Client: How does a helical minibinder grip exposed strands where greasy side chains lie among charged ones? My target is a Nudix hydrolase domain-containing protein from Microscillaceae.

Target: MPPNFRLKAFCLLLRDNQMLLSKHFDKNRNDYFVRPLGGTVEFQERSEDTLRREINEEIGAEIIEPQLVTVMEDIFDYRGEPYHDVVFLYHAKFADASWYQKDDIVCTEMDGAVFPTYWLSLEEIKENGYRLVPDGLEAVLKNTLLS

Starting binder: NKYEEAEPEYYDLAYIIREALERGDVKEAEEAAKLLRKVKNDLPKLFRKAAERTLKFAERALEELRKQ

A model of the two together, with the target as the first chain:
């Protein structure tokens, strides 16, 4: 597949009405966006195993009870490049419940990219003017997990 | 609010560092890392933690590049 045509696995980690989201800045749009933790599905890797691997790599946590919520498409431009993502969206839990009390989590990706993370509700996302990605995630959450 | 000005610059500098390291451009990566060290003092706690990790990654990668 071309490098900008990707399979992604994203993990909804929920604390009451909040989600654990990494915060990013889009220079071309001049806005912040937030997204669930996760990453690219590797060749011959199952998306559930991607989820476990990425969460461990990014924040050092173990997840349990992954459940596929839905599959989404996200077609966008970022930093002048076009992307076509197919996203396996999972809900999961931390194996170690102490993670739910942490407000100092920083996400480190394999390429060395480092992003702050926050526990955010849909209301807090709107109040801060953040863009929630992938597109359509808010509707999925209202119809399945936060309703 | 000085934090509002510094947060976007964190992302710019972090991006420049990673791109320069990918190209093997030691001079550009070092210059961007120097600027990030200055900027991090103006960042909120969680961004400063992210900046410190970015700089640690950059230092390790620069050590490897300098061996070549």
């Amino acid at each position: 597949m071309p490098p900008n045509f990707r399979l992604k696995a994203f993990c909804l980690l929920l604390r009451d009405n909040q989600m654990l989201l990494s915060k990013h800045f889009d220079k071309n749009r001049n806005d912040y966006f937030v997204r669930p933790l996760g990453g690219t599905v590797e060749f011959q890797e199952r998306s559930e195993d991607t989820l476990r691997r990425e969460i461990n790599e990014e924040i050092g946590a173990e997840i349990i009870e992954p459940q596929l919520v839905t599959v989404m498409e996200d077609i966008f431009d970022y930093r002048g490049e076009p992307y076509h993502d197919v996203v396996f969206l999972y809900h999961a839990k931390f194996a170690d419940a102490s993670w739910y009390q942490k407000d100092d989590i920083v996400c480190t990706e394999m390429d060395g990219a480092v992003f702050p993370t926050y526990w955010l509700s849909l209301e807090e996302i709107k109040e801060n003017g953040y863009r929630l990605v992938p597109d359509g995630l808010e509707a999925v959450l209202k119809n399945t997990l936060l309703s | 609010n000085k934090y509002e000005e510094a947060e976007p610059e964190y992302y710019d500098l972090a991006y420049i560092i990673r791109e320069a390291l990918e190209r093997g451009d030691v001079k550009e990566a070092e210059e961007a890392a120097k600027l990030l060290r200055k900027v991090k003092n103006d960042l909120p706690k969680l961004f400063r933690k992210a900046a410190e990790r970015t700089l640690k990654f950059a230092e390790r990668a620069l050590e490897e590049l300098r061996k070549q």

Consultant: It has to cover nonpolar surface without stranding polar groups away from water. Binder helix 1 lies across target K23, F25 and F115, and helix 3 across target V106, V114 and P116. All structures and outcomes here are computed, with no measurements behind them.

Client: How does A50V affect recognition of the target?

Consultant: Predicted recognition improves, making this the running best. On helix 3, alanine touches only target V114, while valine also reaches V106, F115 and P116. A few contacts elsewhere go, but filling this hydrophobic patch apparently outweighs them.

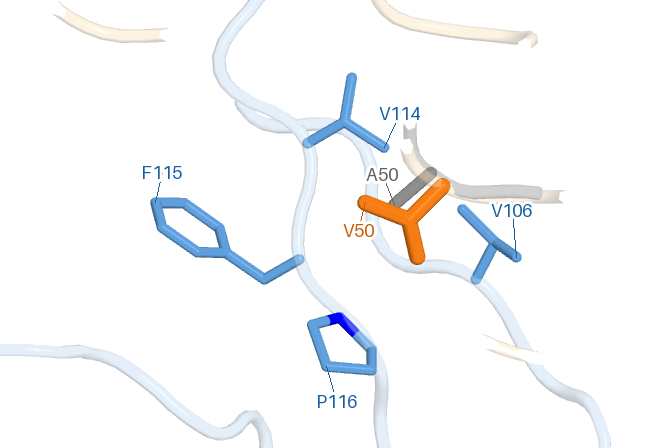
A50V beside target V106, V114, F115 and P116, with the old side chain gray, the new orange and target residues blue. Here and below, any dashes link polar atoms that lie close in one sampled model; a bond that most other predictions lack is treated as absent in the text.

Client: Rate E7D+Y11K+D12Y+R53T: helps, hurts, or neutral?

Consultant: Hurts badly, by prediction. Binder E7 and D12 normally pair with target K23 and K27, while binder Y11 and R53 hydrogen-bond to the target's K23 backbone and T108. The variant has no reliable placement, so I cannot apportion blame.

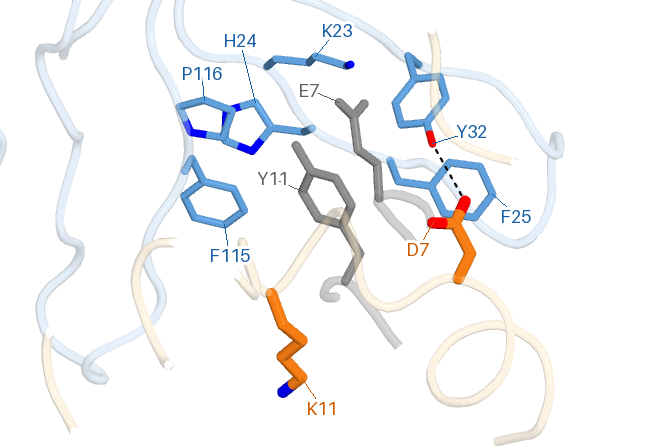
Y11K and E7D near target K23, F25 and Y32.

Client: Is the Y11M+D12T+Y15N+R18I version a better binder than the running best?

Consultant: No, it is predicted to be far poorer, with no trustworthy bound structure. These helix 1 positions originally meet target F25, K27, R79 and A113, respectively. Removing their rings and charges together probably dismantles that face.

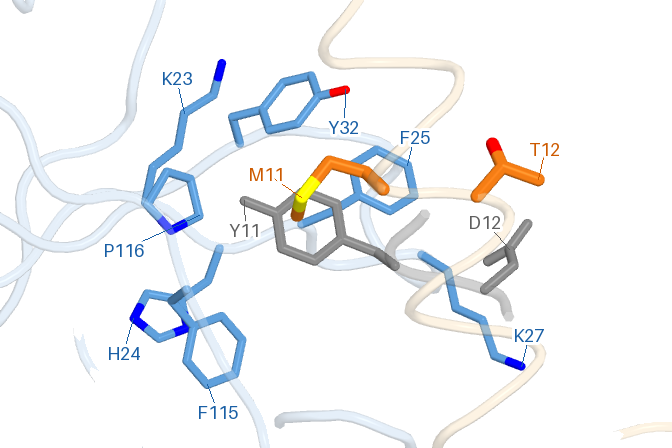
Y11M and D12T near target F25, K27 and F115.

Client: Would ordering R18E+L46M+R53P+F57M give me a better binder?

Consultant: No, expect a much worse one, whose position on the target is uncertain. The old side chains touch target A113, Y118, V106 and G112, respectively. Proline may disrupt helix 3, though this round does not isolate it.

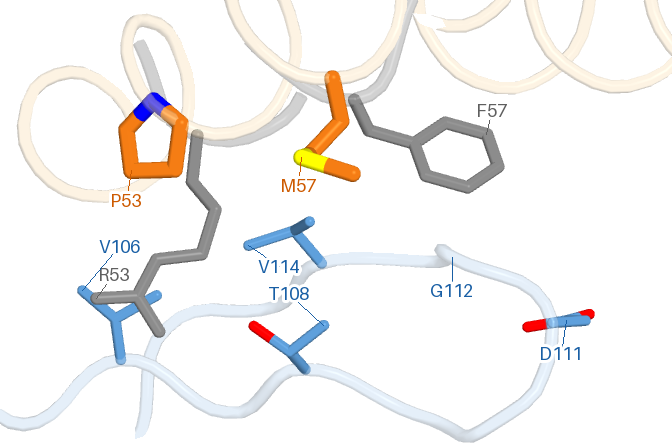
F57M and R53P, laid onto the earlier pose, near target V106, T108 and G112.

Client: Is binding better after P8V+D12E, or not?

Consultant: Better, yes, as modelled, and both join the running best. Valine keeps proline's contact with target F25 and may regularize helix 1. The longer glutamate keeps the salt bridge to target K27 and adds one to R79. Either replacement could be responsible.

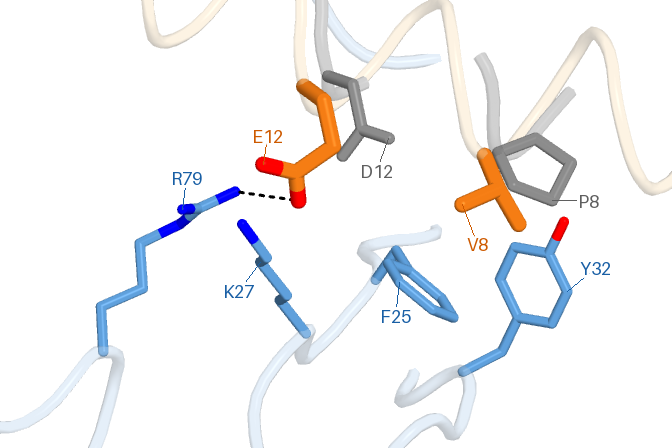
D12E and P8V near target F25, K27 and R79.

Client: What does E12A+Y15W+R18H+R53I do to recognition?

Consultant: Predicted recognition suffers greatly. Alanine gives up the salt bridges, tryptophan stays against target R79, and histidine touches target G112 instead of A113. Isoleucine keeps target V106 and V114 but loses the hydrogen bond to T108. This round alone cannot say which matters.

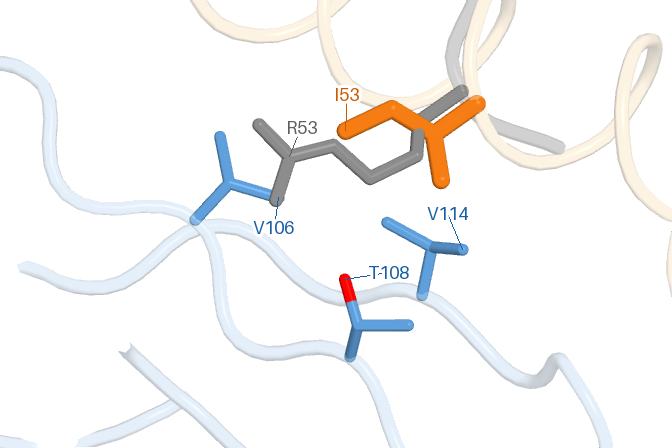
R53I near target V106, T108 and V114.

Client: Does E4G+L46S+F47M+V50A help, hurt, or do neither?

Consultant: It hurts severely in the prediction. Position 4 only grazes target Y32 either way. Serine gains a hydrogen bond to target Y118 but loses leucine's contacts with D104 and P116, while methionine and alanine merely brush the surface. Thinner hydrophobic packing under helix 3 is the likely cause.

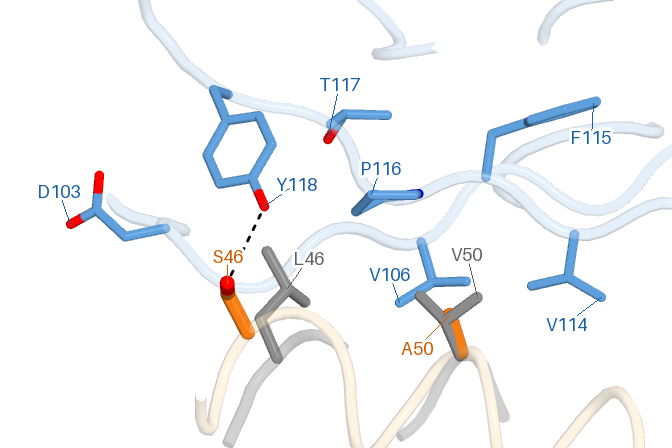
L46S and V50A near target V106, V114, P116 and Y118.

Client: Does the L46F version beat the running best?

Consultant: No, it is a poorer binder in the model. Phenylalanine keeps leucine's partners and adds target I105 and V106, and binder K2 and Y3 reach target D104. However, binder E7 loses its hydrogen bond to target Y32, and binder V8 leaves target F25. The larger ring may shift how helix 1 sits.

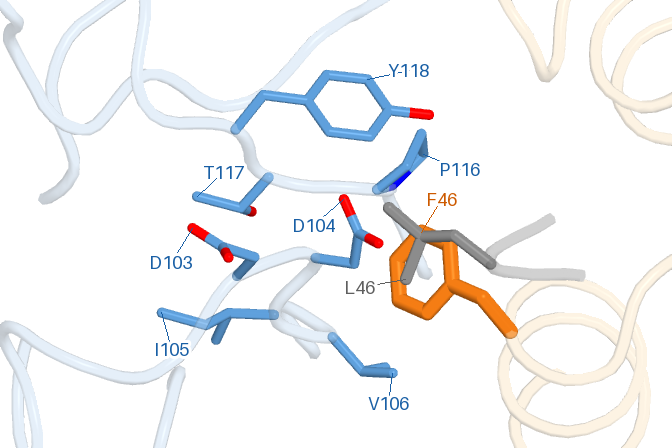
L46F near target D104, I105, V106, P116 and Y118.

Client: Would E7M+E12F+V50Y+F57N be a better one to order?

Consultant: No, it is predicted to be far worse and finds no convincing fit. It removes the acids facing target K23, K27 and R79, and the ring against target D111 and G112. Tyrosine may also be too bulky for valine's niche.

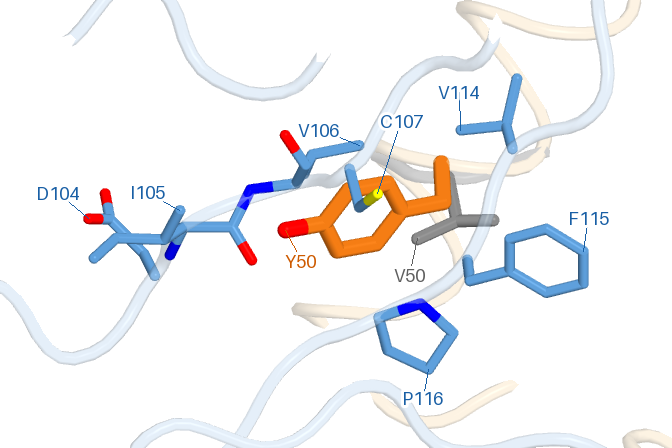
V50Y, laid onto the earlier pose, near target V106, V114, F115 and P116.

Client: Is binding better after F57W?

Consultant: Not better; predicted binding is about unchanged, so the running best stands. Either ring on helix 3 rests against target D111 and G112, and the larger finds no new partner.

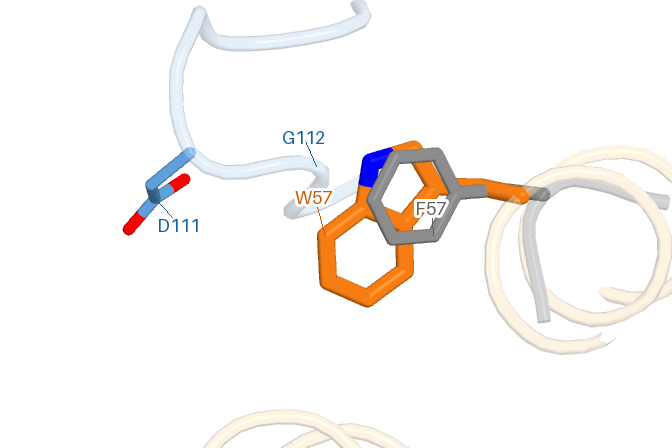
F57W beside target D111 and G112.

Client: What is the effect of E12K on recognition?

Consultant: Computed recognition looks essentially the same, and E12 stays. Lysine loses the salt bridges to target K27 and R79, and binder E7's hydrogen bond to target Y32 also goes. Perhaps those bridges contribute little because water competes for the charges.

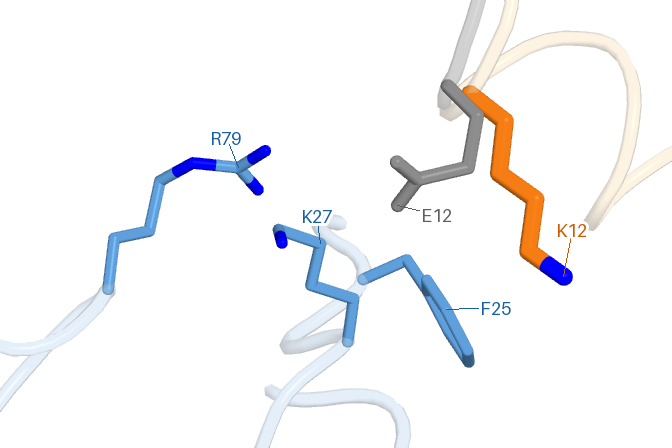
E12K near target F25, K27 and R79.

Client: How would you rate E12K+F47L?

Consultant: Neutral, by prediction, so neither is kept. Lysine only skims target F25, while leucine on helix 3 takes over phenylalanine's contact with target P116. That contact seems not to require an aromatic ring.

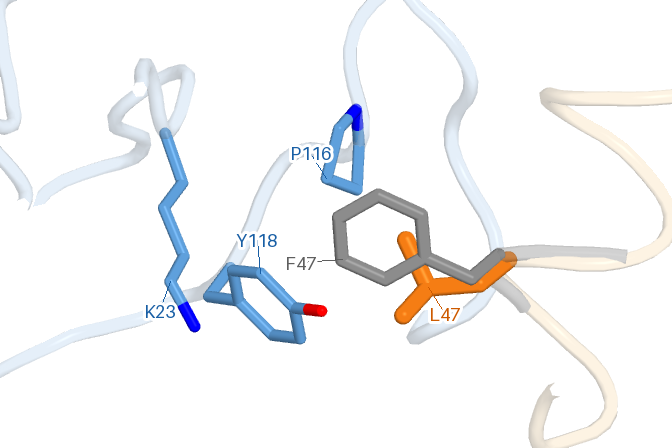
F47L near target K23, P116 and Y118.

Client: Is the E7N version better than the running best?

Consultant: No, it is modelled as far poorer, with no dependable bound arrangement. Glutamate on helix 1 forms a salt bridge with target K23 and a hydrogen bond with Y32, and asparagine is shorter and uncharged. Since the E12K variants shed that hydrogen bond harmlessly, the salt bridge is probably what counts.

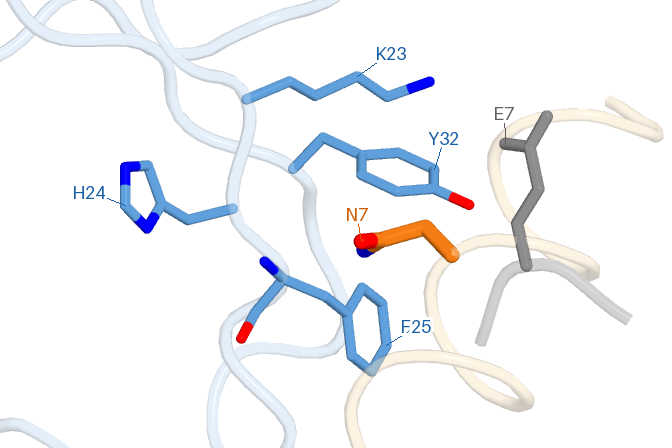
E7N, laid onto the earlier pose, near target K23 and Y32.

Client: Would ordering Y15R+E22K+R53I+F57W improve on what I have now?

Consultant: Yes, a better binder is expected, and it becomes the running best. Isoleucine drops the hydrogen bond to target T108 but suits the nonpolar V106 and V114. Tryptophan keeps target D111 and G112, and position 22 makes no lasting contact. Arginine, like tyrosine before it, touches target R79, now with a like charge. Elsewhere, binder E4 settles against target Y32 and binder R18 against target G112. The contacts do not clearly explain the gain: F57W alone is neutral, and R53I also appears in a much poorer variant.

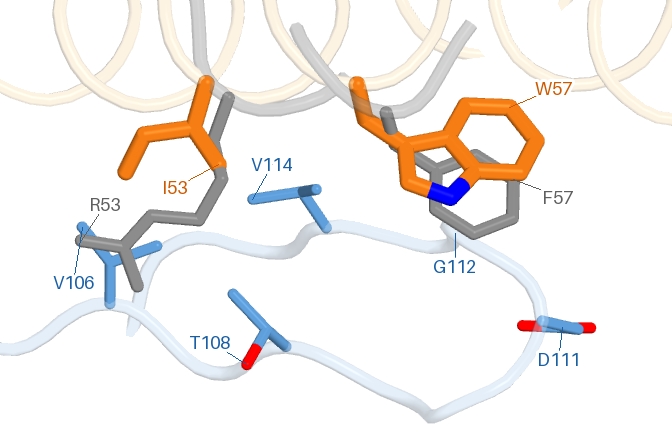
R53I and F57W near target V106, D111, G112 and V114.

Client: After E7R+Y11F+R15Y+R18I, is binding better or not?

Consultant: Not. Predicted binding is far worse, and no credible complex emerges. Arginine replaces the acid facing target K23, phenylalanine lacks the hydroxyl for bonding to that residue's backbone, and isoleucine replaces the arginine lying along target D111, G112 and A113. Given E7N, the charge reversal might suffice.

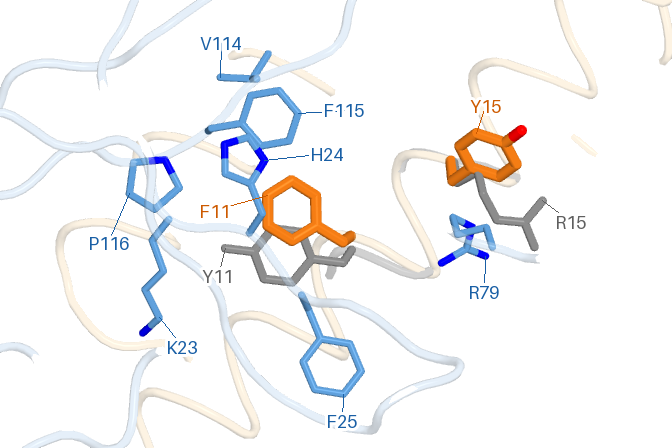
Y11F and R15Y, laid onto the earlier pose, near target K23, F25, R79 and F115.

Client: How does recognition respond to R18F?

Consultant: It suffers sharply in the prediction. Arginine reaches from helix 1 along target D111, G112 and A113, whereas phenylalanine scarcely meets D111. Binder W57 also loses target D111. A flexible, positive side chain probably suits this acidic turn better than a rigid ring.

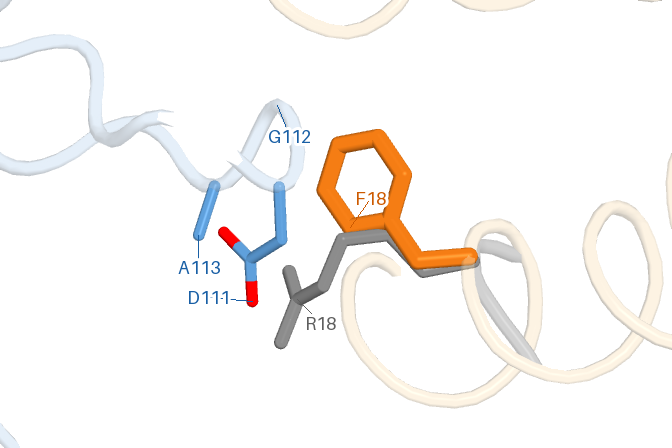
R18F beside target D111, G112 and A113.

Client: Which design comes out best overall?

Consultant: The one carrying P8V+D12E+Y15R+E22K+A50V+R53I+F57W. It is predicted to bind far better than the start, with a confidently modelled interface.

Final binder: NKYEEAEVEYYELARIIREALKRGDVKEAEEAAKLLRKVKNDLPKLFRKVAEITLKWAERALEELRKQ

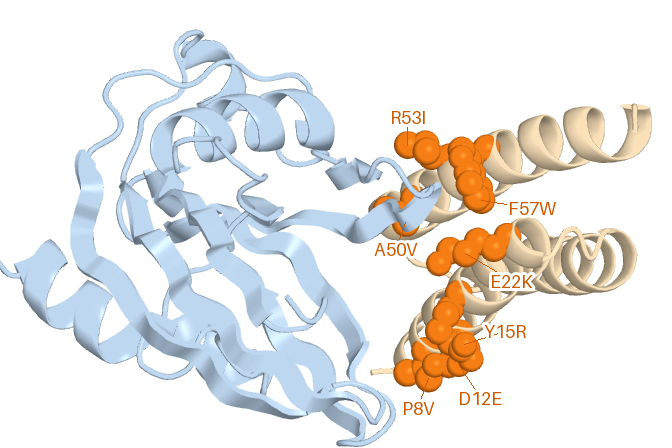
The final complex, with the target pale blue, the binder pale orange and side chains that differ from the start as orange spheres.

Client: So what does this target want from a binder?

Consultant: On helix 1, the predictions favor glutamate at 7 for target K23 and arginine at 18 along target D111 to A113, each supported by a single replacement. Tyrosine at 11 bonds to the target backbone and lies against target F25 and F115, though it is only ever changed alongside other residues.

On helix 3, they favor moderately sized hydrophobic side chains: valine at 50 among target V106, V114, F115 and P116, and leucine at 46 against target P116 and Y118. Isoleucine can serve at 53, phenylalanine or leucine at 47, and phenylalanine or tryptophan at 57. Back on helix 1, position 12 tolerates either charge.

The predictions argue against removing the acid at 7, putting phenylalanine at 18 or 46, and shrinking the hydrophobic side chains that cover the target's strands.